Side-chain changes in a minibinder for a DUF2384 domain-containing protein

The target is a DUF2384 domain-containing protein.

Target sequence: MRDELLKTRWESLQKKLSDQFADGEQMDLDAIIYMVGVQELGKPQAKFKKDDKINLMHIAICTLLEPYGFYEFDFIDEEGWPHFTNTSKLPALKAGEQTVLMKEALVSYFLKREYIV

Starting binder sequence: SKRERELEAVADVVADQVVEAFAEPEPPTISEAFVLAFIQFGNVGAEMGLFLKLSDVLTFKKALIEELREKAKKVDPKTAKSIKEFIKEFEKLV

Computed backbone of the complex, before any changes:
């Protein structure tokens, strides 16, 4: 039951983001996470350097998992980058279970911001 | 340096997890494996008592790629192919 609702919400989110931002291509999980990083930093994508993309992925993961207690926000540096402290250990999860966790975190992120219903 | 050795140790554990994931009957997509790697960076770091910083992420990326190259030499051809594709795509994440 819960898995079916998550699946429906994920597919709706993925489709909506893909339609709005990807010109007919489907955005995969990592692309959507990256977009959250860009959104949280608030800079135009054209301003990011070569190595910034990997940092944006990390920031996105921290932001998405903070409500679960796995990261805590610390400070924003002089260049506007948020910094997090790792606080706890995830349960031992298989790759598929971590994917489900991240889809749940993304759905929650966008539901809270009223992007999807 | 000491910090680099610590991050290499984290990368070694994360690399094992990536290899194990690709060896499963239903392996992850490349996208899902990226997410696995980033989640486990924080998790394994915490297990080792490391306070990870944003500045560590690039060093981790490089260490993970190196560890995966070595582990790909020691697994079955199907898993090795998946790891090599992961490395190719992970290097592009810039």

All structures and binding effects here are computed predictions, not experimental measurements.

The starting binder is our first working design. The model says that histidine in place of its Ala46 leaves the interface about as strong as before. Alanine, in helix 2, only grazes target Asn86 and Ser88, while histidine lies against Thr87, Ser88 and Lys89. Touching more of the target does not necessarily help, and alanine stays.

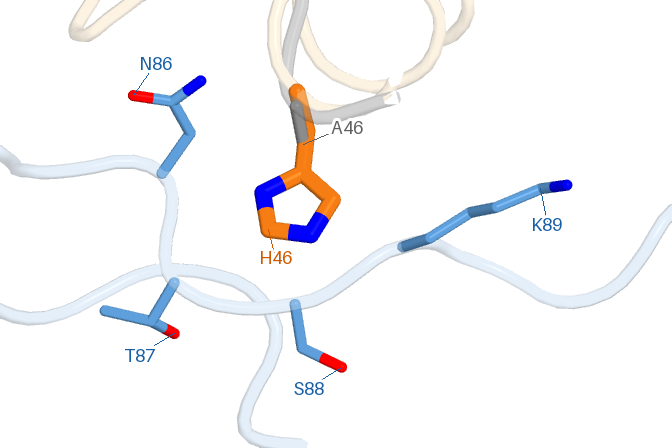
Histidine (orange) in place of binder Ala46 (gray), with target Asn86, Thr87, Ser88 and Lys89 in blue. These views use one predicted model apiece and draw its polar contacts as dashes; the text counts only contacts that most of the models share.

Phenylalanine in place of binder Leu50 appears inconsequential for predicted binding. This loop leucine hydrogen-bonds to target Asn86 through its backbone, whereas phenylalanine makes no consistent contact, which suggests that the bond contributes little. Leucine stays.

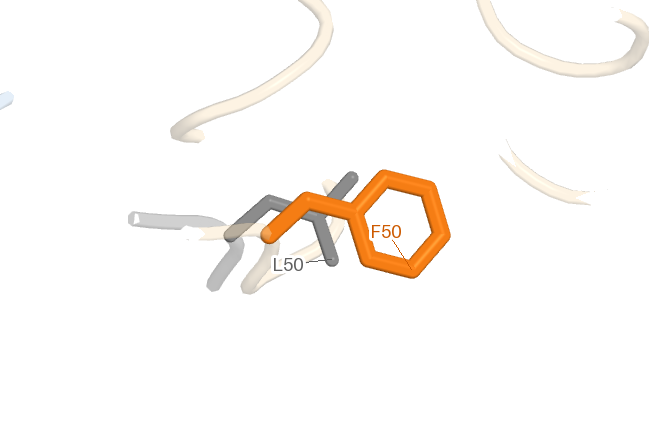
Phenylalanine in place of binder Leu50, with no target residue near enough to draw.

With asparagine in place of Val57, the binder is predicted to hold the target far less firmly. Valine, in helix 3, rests against target Ile54 and His58. The variant cannot be placed reliably, so its contacts are unknown, but a polar amide probably suits this nonpolar contact poorly. Valine stays.

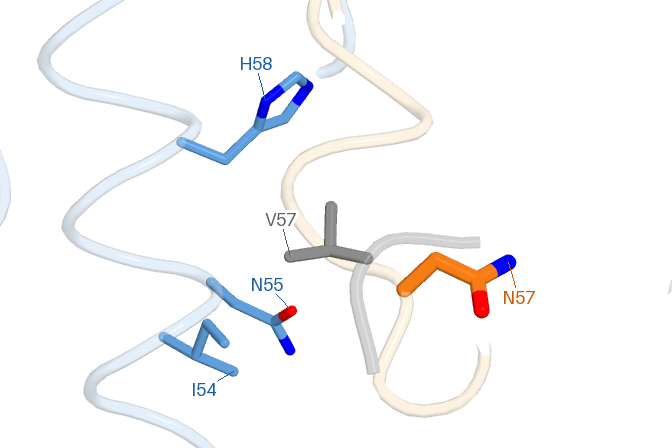
Asparagine in place of binder Val57, overlaid on the earlier design's pose, with target Ile54, Asn55 and His58.

The next design has lysine in place of binder Phe38 and histidine in place of Gln40, and its predicted interaction loses much strength against the working design. In helix 2, Phe38 meets target Ile54, Met57 and Ile61, while Gln40 only brushes target Leu90 and Gln98. No dependable arrangement emerges for the variant. Burying a charge in that hydrophobic patch is the likelier problem, though the changes are not separated. Neither is kept.

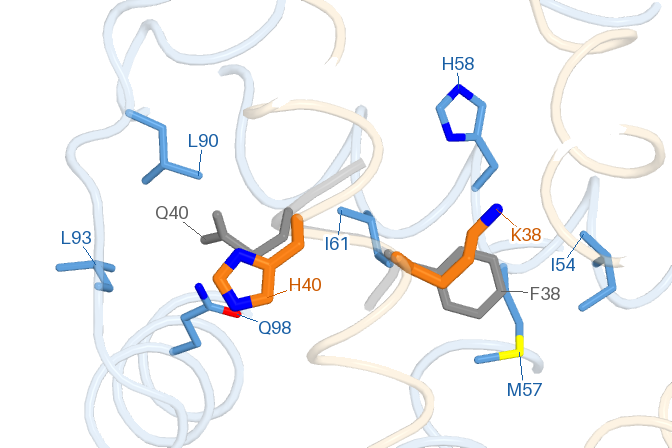
Lysine and histidine in place of binder Phe38 and Gln40, with target residues including Ile54, Met57, Ile61, Leu90 and Gln98.

The model says that phenylalanine in place of binder Leu36 greatly strengthens the interface. Leucine, in helix 2, touches target Ala95; the ring reaches both Ala95 and Gln98, and binder Gln40 gains a hydrogen bond to that glutamine. The broader side chain plausibly covers this helical surface better and helps position the polar pair. This becomes the working design.

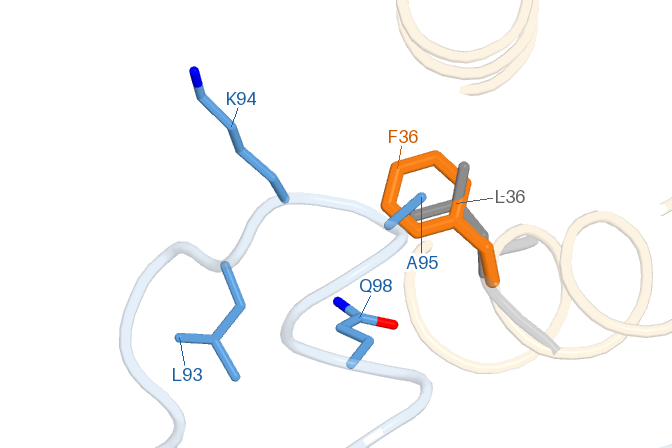
Phenylalanine in place of binder Leu36, with target Leu93, Lys94, Ala95 and Gln98.

Isoleucine in place of binder Val35 appears detrimental to predicted binding. Valine, in helix 2, fits against target Leu29, Asp30 and Ile33. Isoleucine keeps these and adds Met102, while binder Ser31 gains packing against target Asp30. The contacts do not explain the loss, although the extra carbon may crowd a snug site. Valine stays.

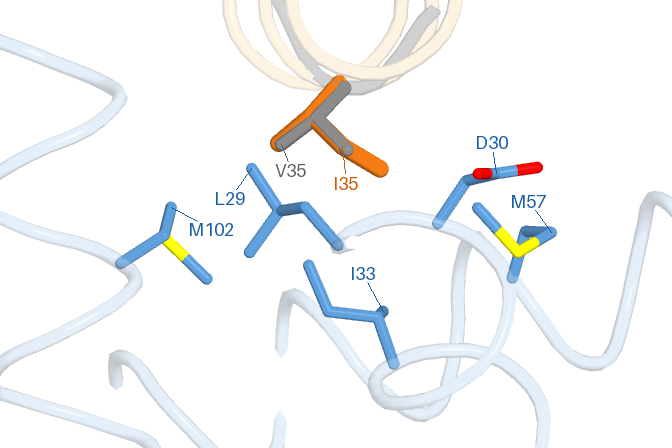
Isoleucine in place of binder Val35, with target Leu29, Asp30, Ile33, Met57 and Met102.

With lysine in place of Glu32 and glycine in place of Ile39, the binder is expected to hold the target far less firmly. Glu32 touches target Thr99, and Ile39 sits among target Ile61, Gln98 and Met102. How the variant would dock is uncertain. Glycine removes a hydrophobic side chain and may loosen helix 2, while lysine reverses a charge. Either could be responsible, and both are dropped.

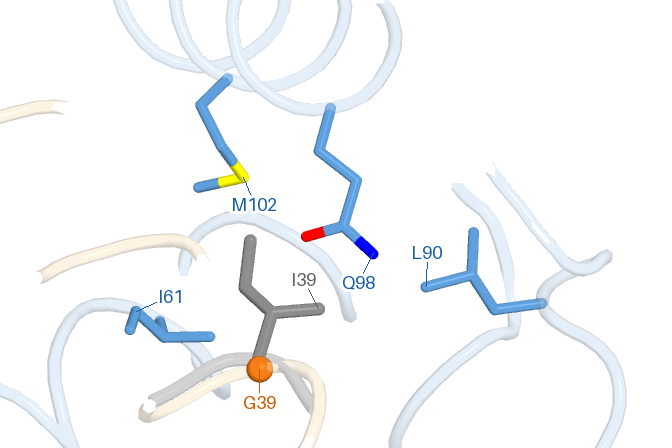
Glycine in place of binder Ile39, overlaid on the earlier design's pose, with target Ile61, Leu90, Gln98 and Met102.

The modelled interaction with asparagine in place of binder Ser31 loses strength against the working design. Serine, in helix 2, touches target Asp28 and hydrogen-bonds to the Asp30 side chain and the backbone of Leu29 and Asp30. Asparagine keeps the side-chain bond but loses the backbone bonds, and binder Phe34 loses contact with target Asp30. A short hydroxyl seems better able to approach the main chain, and serine stays.

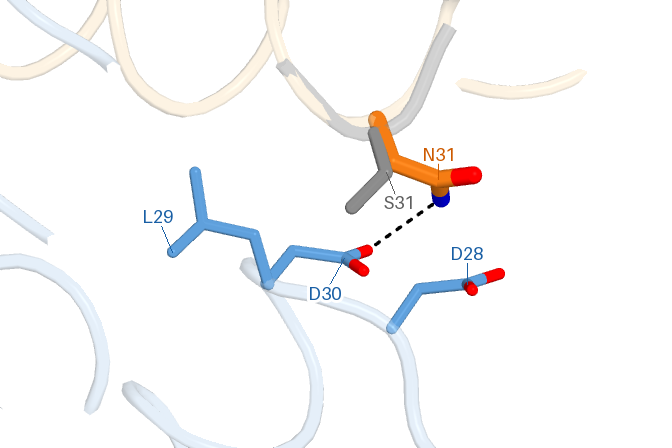
Asparagine in place of binder Ser31, with target Asp28, Leu29 and Asp30.

The model says that arginine in place of binder Phe34 leaves the strength of the interface essentially intact. In helix 2, the ring's contact with target Asp30 gives way to a salt bridge. The cost of stripping water from the charges may offset their attraction. Phenylalanine stays.

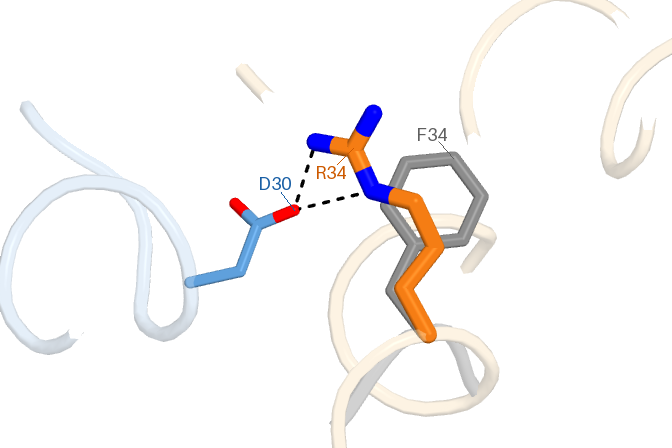
Arginine in place of binder Phe34, with target Asp30.

Leucine in place of binder Phe38, together with arginine in place of Phe51, appears highly beneficial to predicted binding. Leucine meets the same target Ile54, Met57 and Ile61 as the ring did. In the loop, Phe51 only grazes target Asn86, and arginine finds no lasting partner. Elsewhere, binder Ser31, Phe90 and Leu93 gain packing against target Asp30, Ile54 and Lys53, respectively. The smaller leucine may let helix 4 settle closer, but neither change can be credited alone. Both enter the working design.

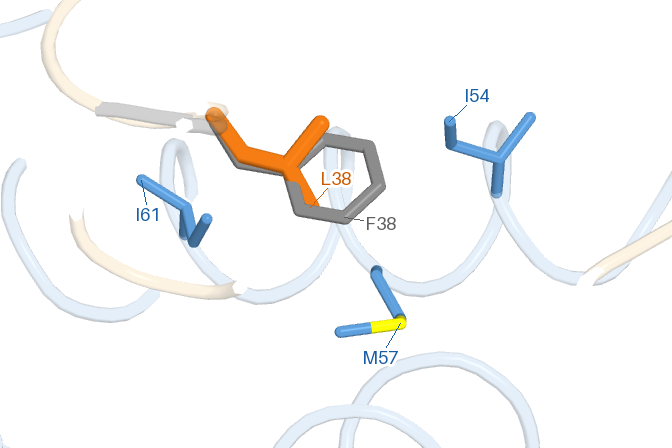
Leucine in place of binder Phe38, with target Ile54, Met57 and Ile61.

With aspartate in place of Glu32 and leucine in place of Ala46, both in helix 2, the binder is predicted to hold the target far less firmly. Aspartate still touches target Thr99, and leucine extends alanine's contact with target Asn86 to Ser88 and Lys89. Binder Asn43 gains packing and a hydrogen bond with target Leu90, and binder Glu47 forms a salt bridge with target Lys89. These added contacts leave the loss unexplained. Neither change is kept.

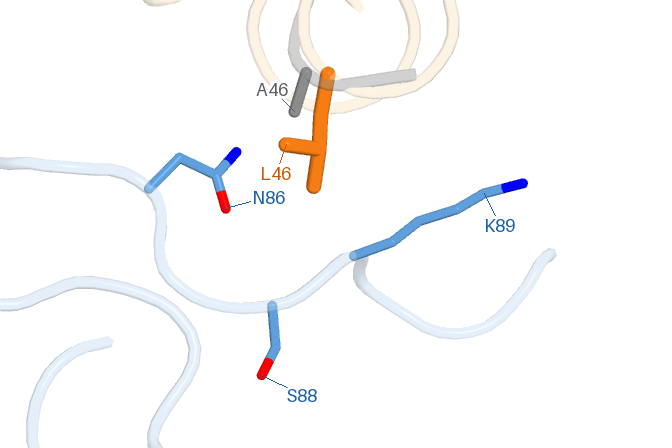
Leucine in place of binder Ala46, with target Asn86, Ser88 and Lys89.

The computed interaction with tryptophan in place of binder Val35 and threonine in place of Val57 loses much strength against the working design. Tryptophan hydrogen-bonds to target Asp30 and reaches Met57 and Ile61 but leaves Leu29, while binder Ser31 loses its bonds to the target backbone and its contact with Asp28. Threonine keeps target Ile54 but loses His58. Excess bulk at 35 and polarity at 57 would both fit earlier results, though their shares are unknown. Both valines stay.

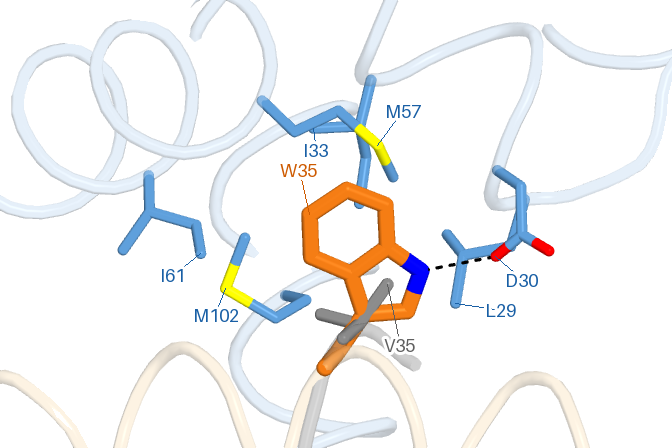
Tryptophan in place of binder Val35, with target Leu29, Asp30, Ile33, Met57, Ile61 and Met102.

The model says that valine in place of binder Pro28 and glutamate in place of Leu52, both in loops, leave the interface about as strong. Valine has less contact than proline with target Ala95. Leu52 only skims target Phe84, whereas glutamate lies against target His58 and Asn86 and hydrogen-bonds to Tyr71 and Asn86. Among other shifts, binder Phe41 and Ala46 lose target His58 and Asn86, respectively, so gains and losses may cancel. Neither change is kept.

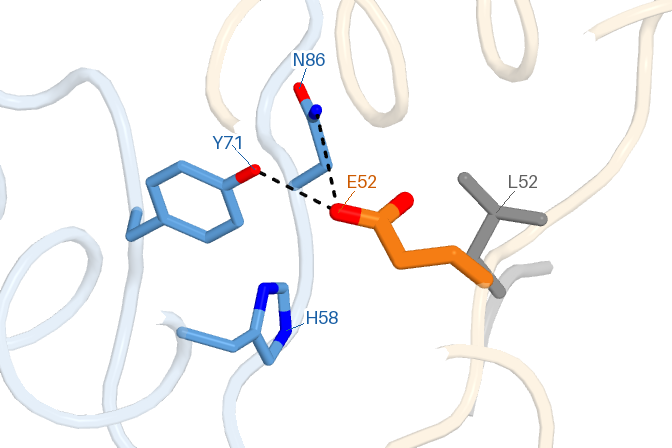
Glutamate in place of binder Leu52, with target His58, Tyr71 and Asn86.

Lysine in place of binder Leu58 appears inconsequential for predicted binding. Leucine, in helix 3, rests against target Asp51. Lysine keeps that contact and adds a salt bridge and a hydrogen bond to the aspartate's backbone, while binder Arg51 pairs with target Asp74. Competition from water may explain why these bonds bring no clear gain. Leucine stays.

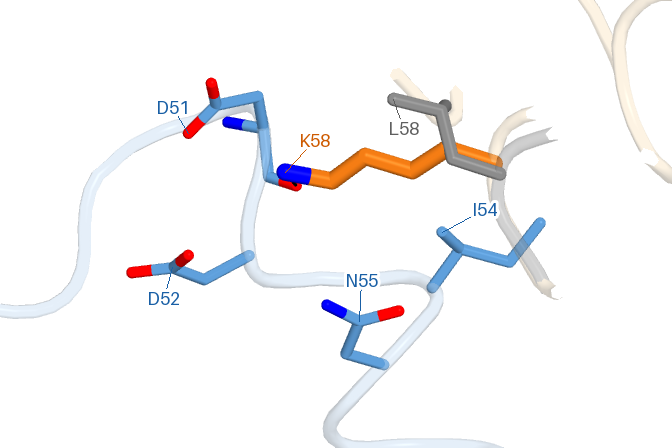
Lysine in place of binder Leu58, with target Asp51, Asp52, Ile54 and Asn55.

With glutamine in place of Leu93, the binder is expected to hold the target about as firmly. Leucine, in helix 4, lies against target Lys53 and Met57, while glutamine makes only glancing contact with target Asp30 and Lys53. The leucine's packing seems dispensable, but the working design is unchanged.

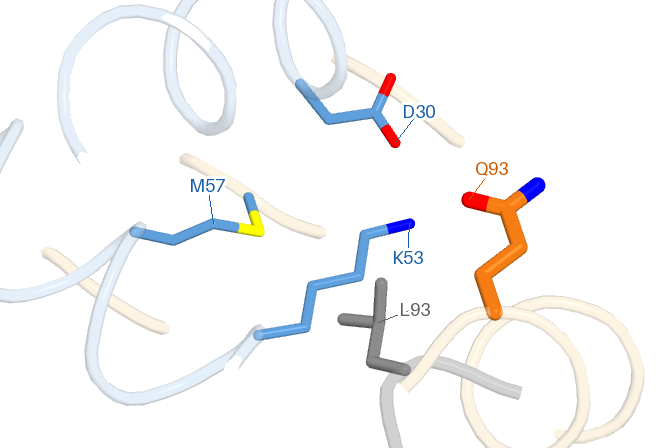
Glutamine in place of binder Leu93, with target Asp30, Lys53 and Met57.

The predicted interaction with tyrosine in place of binder Glu32 loses strength against the working design. Tyrosine retains the contact with target Thr99, adds Leu29 and Lys103, and hydrogen-bonds to the lysine, so the contacts do not account for the decline. Glutamate's combination of charge and reach may suit this spot better, and it stays.

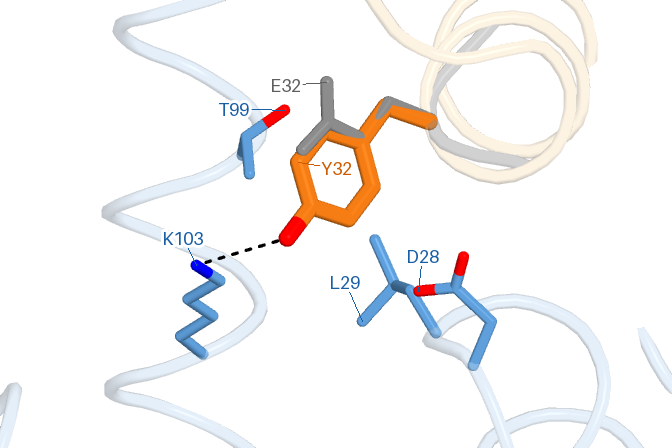
Tyrosine in place of binder Glu32, with target Asp28, Leu29, Thr99 and Lys103.

The model says that serine in place of binder Leu93 leaves the interface about as strong. Packing against target Lys53 and Met57 gives way to a hydrogen bond from the serine backbone to Lys53. Binder Arg51 pairs with target Asp74, and binder Val94 loses target Lys50. As with glutamine, the position seems tolerant. Leucine stays.

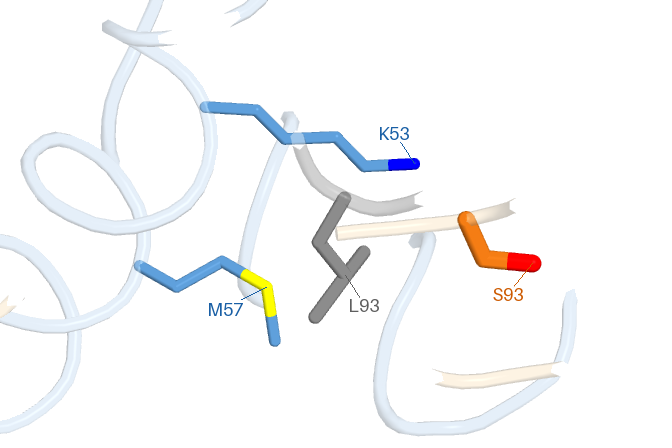
Serine in place of binder Leu93, with target Lys53 and Met57.

The best design overall has phenylalanine in place of Leu36, leucine in place of Phe38 and arginine in place of Phe51. Its interface is modelled with confidence, and it is predicted to bind far better than the start.

Final binder sequence: SKRERELEAVADVVADQVVEAFAEPEPPTISEAFVFALIQFGNVGAEMGLRLKLSDVLTFKKALIEELREKAKKVDPKTAKSIKEFIKEFEKLV

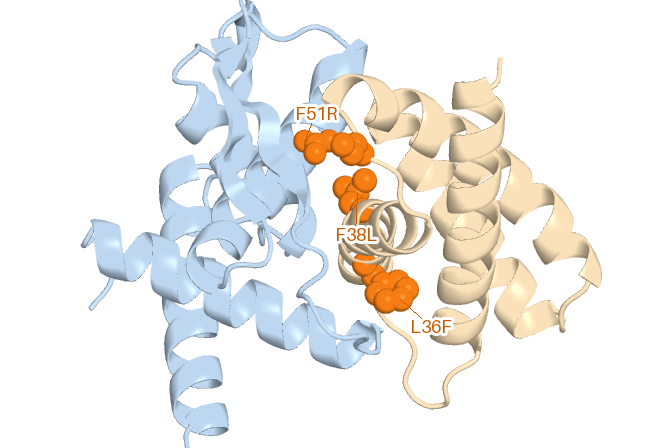
The final complex, with the target pale blue, the binder pale orange and the side chains that differ from the start as orange spheres.

The predictions favor a closely fitted hydrophobic face on binder helices 2 and 3. In helix 2, this means a small valine at 35 against target Leu29 and Ile33, an aromatic ring at 36 over target Ala95 and Gln98, and a nonpolar residue at 38 against target Ile54, Met57 and Ile61. Leucine is favored at 38, though only tested alongside Arg51. Binder Ile39 continues this face, but its role is not isolated. In helix 3, nonpolar Val57 is favored against target Ile54 and His58, and binder Leu54 makes broad contact but is never varied. At the polar margin, the predictions favor a short serine at 31 to bond with the target backbone and glutamate at 32.

Binder positions 34, 50, 58 and 93 tolerate the changes tried, as does 46 with histidine. The predictions argue against extra bulk at 35, asparagine at 31, tyrosine at 32 and polarity at 57 and, less certainly, against a charge at 38 or glycine at 39. Added salt bridges or contacts alone are no assurance of stronger predicted binding.